Side-chain changes in a minibinder against a DUF3368 domain-containing protein

The binder covered a largely helical surface of its target, a DUF3368 domain-containing protein, where nonpolar side chains lay among charged ones and beside a short strand and several loops. The 83-residue binder met this surface mainly through its third and fourth helices. Nothing was measured in the laboratory; all structures and outcomes were computed.

Target sequence: MGKIETAISNSGPLIHLSQIESFGLLGIIKNIYITKEVFDEVCSFSLPGSKEVKKSSNIKVKDLNYKAKDLSRLISDKYSLDLGEATSISLAKQEKINLFLTDDLSAKVVAKEFGLQVHGSIGIILRAFRVGVLKKQDVIRSVQNLHKKSSMFITADLISYVIKQIEKA

Starting binder sequence: QEEEEEEEIERLLARWVDNPDDSEIFEELIERGAENPKVDEILLARIAEFGSENREIARALRRILQAIQAIQDIKSFLKEDEQ

Folding the sequences together gives this model.
Amino acid sequence: MGKIETAISNSGPLIHLSQIESFGLLGIIKNIYITKEVFDEVCSFSLPGSKEVKKSSNIKVKDLNYKAKDLSRLISDKYSLDLGEATSISLAKQEKINLFLTDDLSAKVVAKEFGLQVHGSIGIILRAFRVGVLKKQDVIRSVQNLHKKSSMFITADLISYVIKQIEKA
Amino acid sequence: QEEEEEEEIERLLARWVDNPDDSEIFEELIERGAENPKVDEILLARIAEFGSENREIARALRRILQAIQAIQDIKSFLKEDEQ
């Protein structure tokens, strides 16, 4: 059953789903692990999602061991990724978890090179549709809201294209 | 064969940079990227290359990369429905 999955998340999906009042969609994932760096980014600055991250029983902060810390430095140096992104990819390798959640374009490319399955906020919305939490109209509305209500880097023409593809499904 | 695909993608990108409003080039890059992860890598490399010298081009390339990644998510879920 697909909803008993564990995922690593970067800050983007936590912030963006909160901004569109859809943080609860992350409940389709049983366990979400985040690094201290991701937690600090969202919660130390009281960004959108801060309250939800602190209250969510399915979100756990995990420490990087020595090897994973070294790997995160190598990833950050080689690919010029933020510390949150680099530590998240390293945590996925440490925990042997294949599913990585991020909205960062560069992190998606890099994580795929490390063999991870990568999805963003749009992917979470689509999975919520597939498991029956959302109807097609709710999916369309949520994708529109990513442009209208969130800080996600996304353009109106991209949203229109994505909606057309969803309507054809 | 792999070198020919990369050269063709590079030619499309060069045309896109010269004409970033061309919807036909945009759609072709998305279609190729949806099936070939090498397109993502090429775009990321070009974004890094142009980011320090030409922020307008880097921004246009980021728009393409974002579109490709969004479609990859959609196609992944659509393929699961076929099985």
């Amino acid at each position: 059953m697909g909803k008993i999955e564990t995922a690593i998340s970067n800050s983007g999906p936590l912030i963006h789903l909160s901004q569109i009042e859809s943080f609860g969609l992350l409940g389709i994932i049983k366990n979400i692990y985040i690094t201290k760096e991701v937690f600090d980014e969202v919660c130390s600055f009281s960004l959108p999602g801060s309250k939800e991250v602190k209250k969510s029983s399915n979100i756990k902060v995990k420490d990087l061991n020595y090897k994973a810390k070294d790997l995160s430095r190598l990833i950050s140096d080689k690919y010029s990724l933020d510390l949150g992104e680099a530590t998240s990819i390293s945590l996925a390798k440490q925990e042997k978890i294949n599913l990585f959640l991020t909205d960062d374009l560069s992190a998606k490319v890099v994580a795929k090179e490390f063999g991870l399955q990568v999805h963003g906020s749009i992917g979470i919305i689509l999975r919520a549709f597939r498991v029956g939490v959302l109807k097609k109209q709710d999916v369309i509305r949520s994708v529109q809201n990513l442009h209208k209500k969130s800080s996600m880097f996304i353009t109106a023409d991209l949203i229109s294209y994505v909606i057309k593809q969803i309507e054809k499904a | 064969q792999e070198e020919e695909e990369e050269e063709e993608i590079e030619r499309l990108l060069a045309r896109w940079v010269d004409n970033p409003d061309d919807s036909e080039i945009f759609e072709e890059l998305i279609e190729r990227g949806a099936e070939n992860p090498k397109v993502d890598e090429i775009l990321l490399a070009r974004i890094a290359e142009f980011g320090s010298e030409n922020r307008e081009i880097a921004r246009a390339l980021r728009r393409i990369l974002q579109a490709i990644q969004a479609i990859q998510d959609i196609k992944s879920f659509l393929k699961e429905d076929e099985q």

Each candidate was compared with the parent sequence, the best design at that point. Changes always refer to binder residues.

(1) Q69R altered a helix 4 glutamine that lay against target L105 and K108 and hydrogen-bonded to the L105 backbone. Predicted binding dropped, and the change was discarded. No reliable pose emerged, but a positive charge was plausibly unwelcome beside target K108.

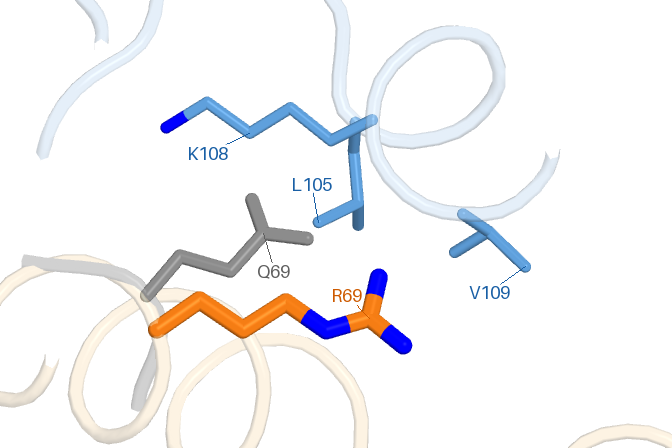
Q69R beside target L105, K108 and V109, with the old side chain gray, the new one orange and target residues blue. The close-ups each come from a single predicted structure, whose polar contacts are dashed; a bond that most other predictions lack is treated as absent in the text.

(2) D81E lengthened an acidic residue in the binder's tail that only grazed target R130. The candidate was modelled as equivalent to the parent sequence, which was retained. Glutamate kept both the charge and the marginal contact.

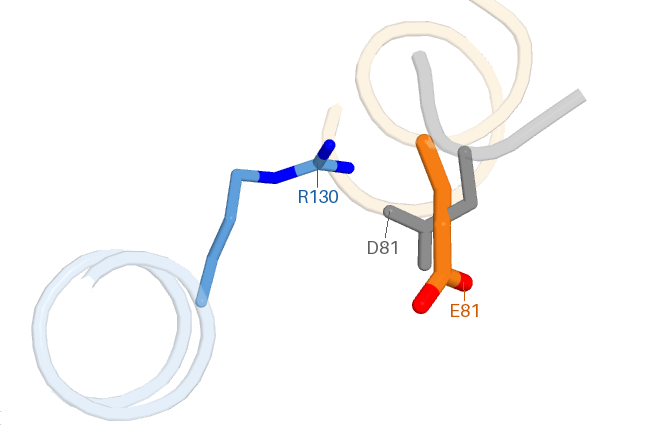
D81E near target R130.

(3) Q66E charged a helix 4 residue that nestled among target L105, F153, I154 and L158 and hydrogen-bonded to the F153 backbone. It was predicted to be a weaker binder and was dropped. The pose was uncertain; glutamate probably suffered from its charge in nonpolar surroundings and its inability to donate a hydrogen bond.

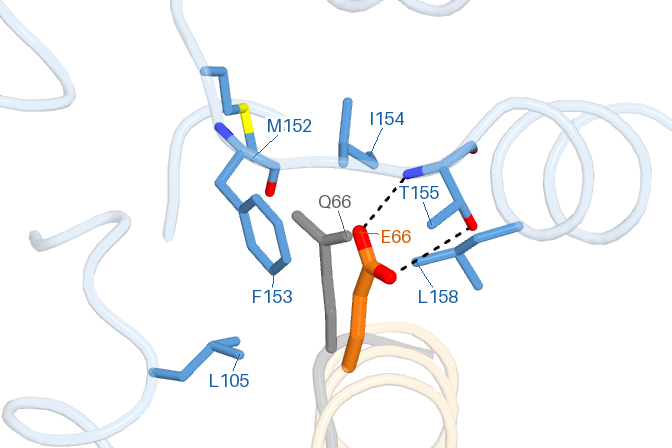
Q66E among target L105, F153, I154 and L158.

(4) E31Q/R63K/D73N/S76R changed one residue in helix 2 and three in helix 4. Binder R63 had contacted target T155 and formed a salt bridge with D157, while binder D73 had hydrogen-bonded to target H119. Binder E31 and S76 had only brushed target Y161 and H119, respectively. Modelling suggested a large loss of affinity, and the set was rejected. No dependable pose was obtained, and no single change could be blamed.

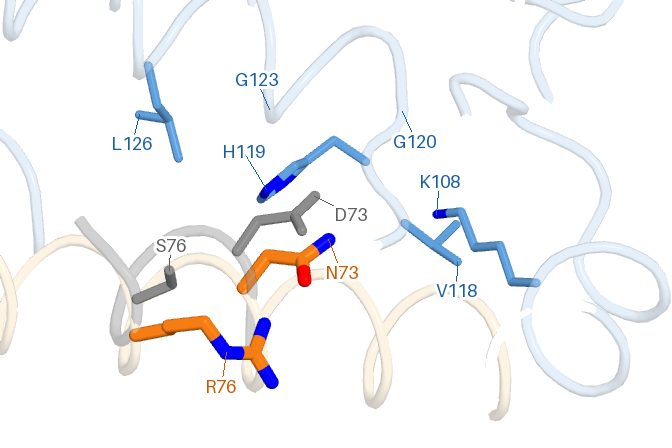
D73N and S76R near target K108, H119 and G123.

(5) D40T/Q69D/A70R/E80F replaced binder D40, which lay on target V109 and paired with K112, and binder E80, which paired with target R130. It also replaced Q69, beside target L105 and K108, and A70, which lightly touched target I122, L158 and V162. Predicted binding fell steeply, and the parent sequence stood. The complex could not be modelled with confidence. Removing salt bridges or forcing arginine toward a nonpolar patch could each have contributed.

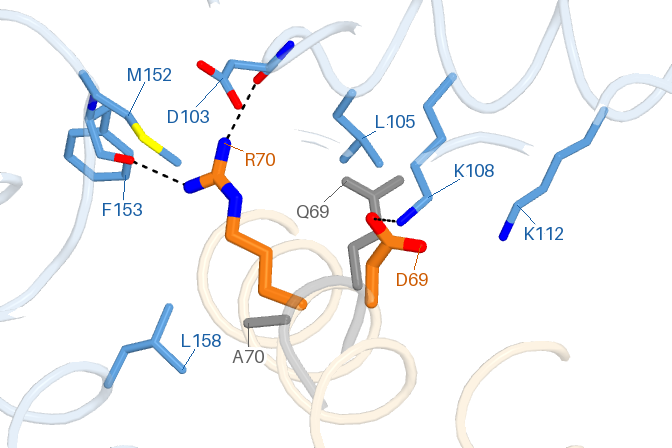
Q69D and A70R near target L105, K108, K112 and L158.

(6) Q69F put an aromatic ring in place of the glutamine that hydrogen-bonded to the backbone of target L105. The candidate behaved as an improved binder in the prediction and became the parent sequence. Phenylalanine rested on target L105, K108, V109 and K112, and covering these nonpolar side chains and lysine stems apparently outweighed the lost bond. Elsewhere, binder D73 gained a hydrogen bond to the backbone of target G123, while binder E80 lost its salt bridge with target R130.

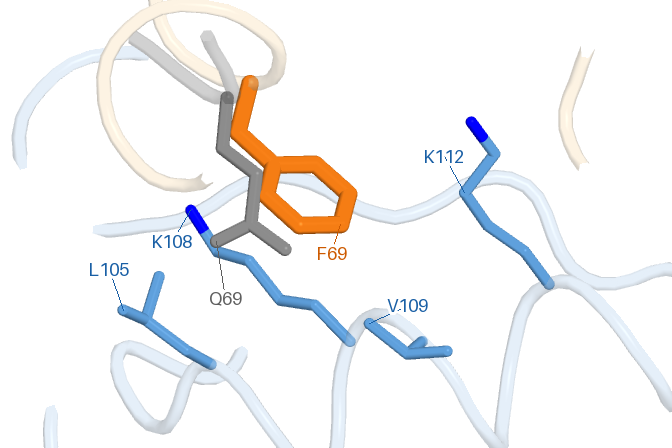
Q69F against target L105, K108, V109 and K112.

(7) F69M exchanged that ring, which spanned target L105 to K112, for a flexible nonpolar chain. The result was a weaker predicted binder, so F69 stayed. Methionine kept the other contacts but missed target K112, and binder I74 and F77 lost their packing on target Y161 and H119, respectively. Nonpolar character alone seemed unable to replace the ring's breadth and rigidity.

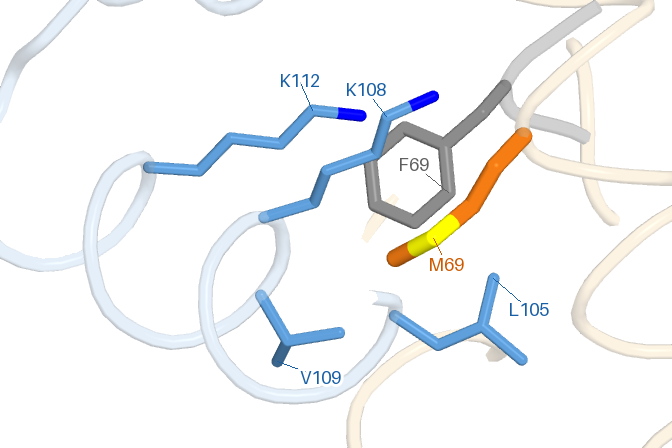
F69M against target L105, K108, V109 and K112.

(8) E82R reversed the charge of a tail residue with no persistent target contact. Modelling suggested that the binder retained its affinity, and the change was not adopted. Arginine lay against target R130 and hydrogen-bonded to its backbone, but the nearness of like charges may have cancelled any benefit.

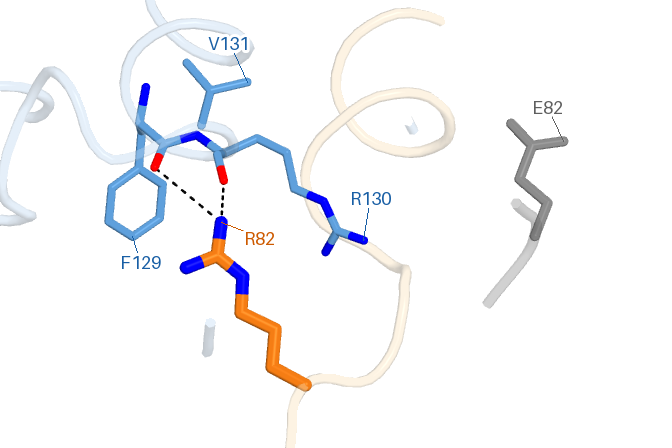
E82R near target F129, R130 and V131, with the old binder laid onto the new pose.

(9) I71E introduced an acid where a helix 4 isoleucine had leaned on target Y161. Predicted binding rose sharply, and the candidate became the parent sequence. Glutamate hydrogen-bonded to the tyrosine, while binder F26 and I30 in helix 2 newly packed against it. A partner for the hydroxyl, together with better cover for the ring, probably explained the gain.

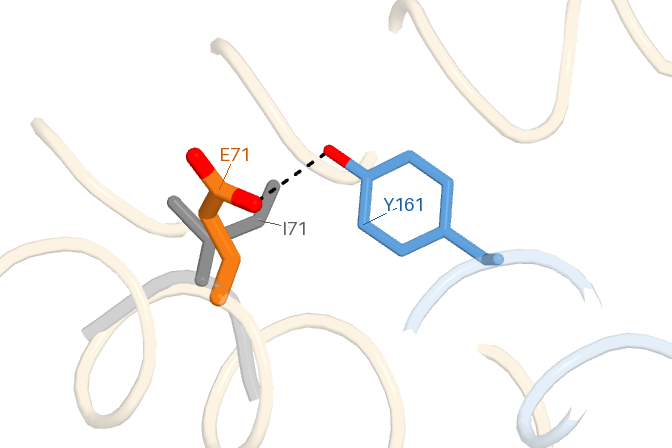
I71E beside target Y161.

(10) E27M removed a helix 2 acid that made only glancing contact with target Y161 and K164. The candidate was modelled as a compromised binder and set aside. Methionine settled on Y161, but binder F26 lost contact with it. The new chain may have competed for the ring, and it also gave up a charge complementary to target K164.

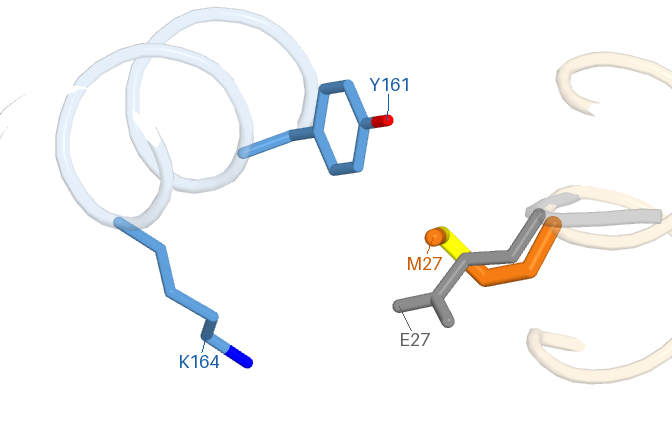
E27M beside target Y161 and K164.

(11) E82L placed a nonpolar side chain in the tail, where glutamate now skimmed target R130. It was predicted to be an equally effective binder, and the parent sequence was kept. Leucine found no lasting partner, and small shifts around binder F77 and L78 had no evident net effect.

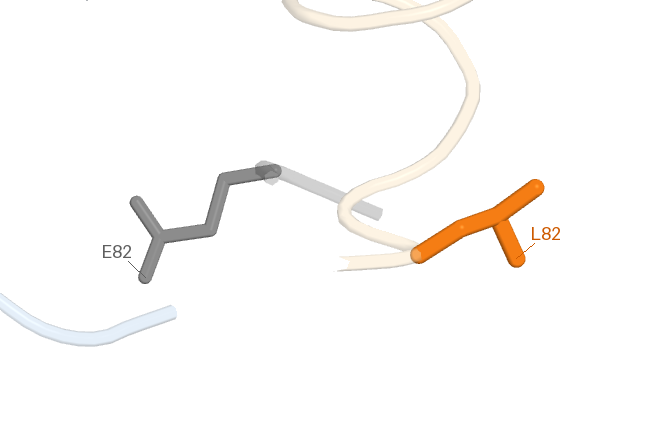
E82L, with the old binder laid onto the new pose and no target residue close enough to draw.

(12) E31Q/A48R/R62K/Q66N spanned helices 2 to 4. Binder E31 and A48 had made no stable contact. Binder R62 and Q66 had both rested on target L105 and F153, with Q66 also touching L158 and hydrogen-bonding to the F153 backbone. Modelling suggested that the binder gained affinity, and all four changes were carried forward. Binder Q31 hydrogen-bonded to target Y161, and binder R48 to the backbone of target Y79, while K62 and N66 preserved their predecessors' contacts. The added bonds were a plausible cause, although no change was tested alone.

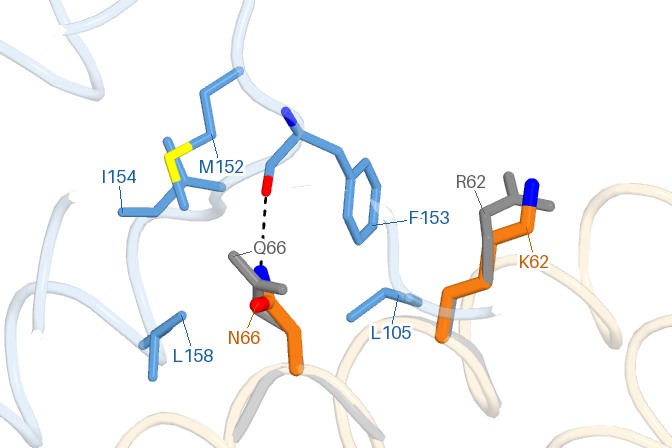
Q66N and R62K beside target L105, F153 and L158.

(13) E41V removed a helix 3 acid that lay against the like-charged target E113. Predicted binding stayed level, so E41 remained. Valine scarcely reached target V109 and E113, and any relief from repulsion may have been offset by lost packing.

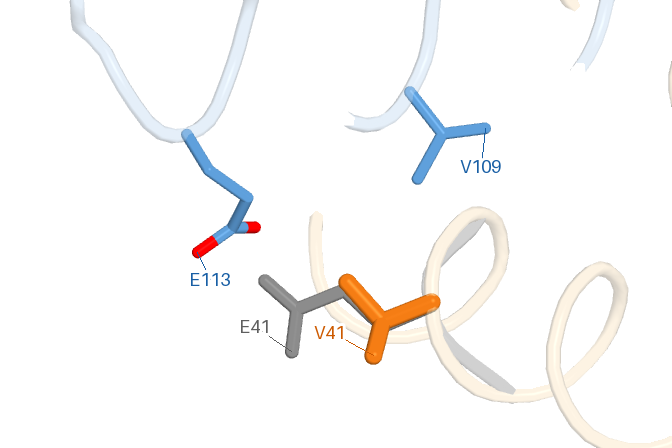
E41V near target V109 and E113.

(14) F77Y added a hydroxyl to a helix 4 ring seated among target H119, G123, L126 and R127. The candidate was computed to be equivalent to the parent sequence and was not taken up. Tyrosine made the same contacts and no new hydrogen bond, suggesting that the ring did the work.

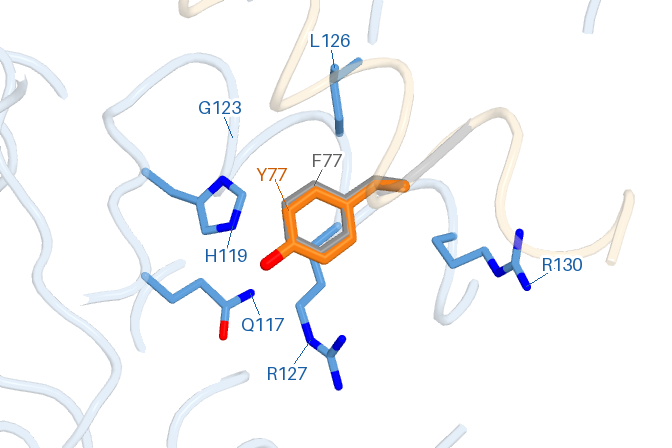
F77Y among target H119, G123, L126 and R127.

(15) E82S shortened the tail glutamate, which had no consistent target contact in this parent sequence. It gave an equally effective predicted binder, and E82 was kept. Serine likewise engaged nothing, in keeping with a position peripheral to the interface.

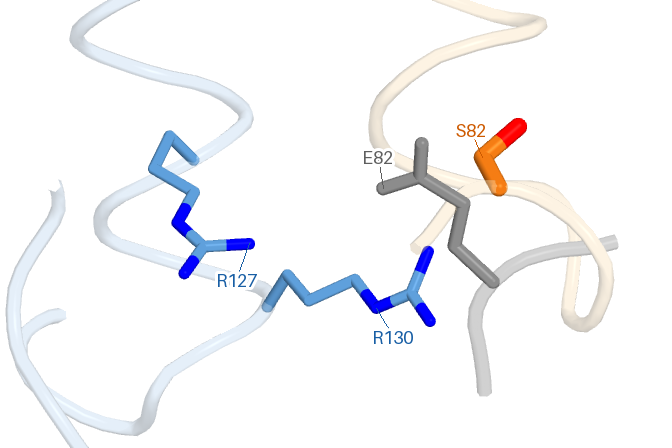
E82S near target R127 and R130.

The best design overall was candidate 12, carrying E31Q/A48R/R62K/Q66N/Q69F/I71E. Its interface was modelled with confidence, and it was predicted to bind far better than the starting design.

Final binder sequence: QEEEEEEEIERLLARWVDNPDDSEIFEELIQRGAENPKVDEILLARIREFGSENREIARALKRILNAIFAEQDIKSFLKEDEQ

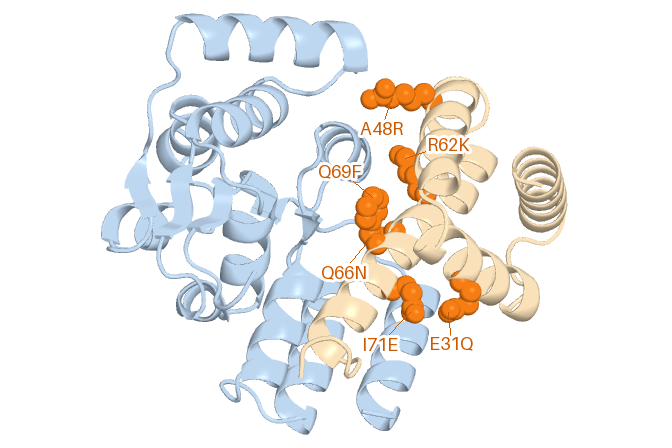
The final complex, with the target pale blue, the binder pale orange and side chains that differ from the start as orange spheres.

The predictions favored an interface centred on binder helix 4. Position 69 did best with an aromatic ring over target K108, V109 and K112, and position 71 with glutamate hydrogen-bonded to target Y161. That tyrosine was also surrounded by binder F26, E27, I30, Q31 and I74. Position 66 suited a neutral amide bonded to the backbone of target F153, and position 77 accepted either phenylalanine or tyrosine.

The final model also held nonpolar binder L44 and L65 against target V109, and binder L78 against target L126 and F129. Binder E27, D40 and R63 formed salt bridges with target K164, K112 and D157, respectively, while binder D73 and R48 supplied hydrogen bonds, although most of these residues were never varied alone. The predictions disfavored an acid at 66, arginine or methionine at 69, and methionine in place of the acid at 27, and they were indifferent to the changes tried at 41, 81 and 82.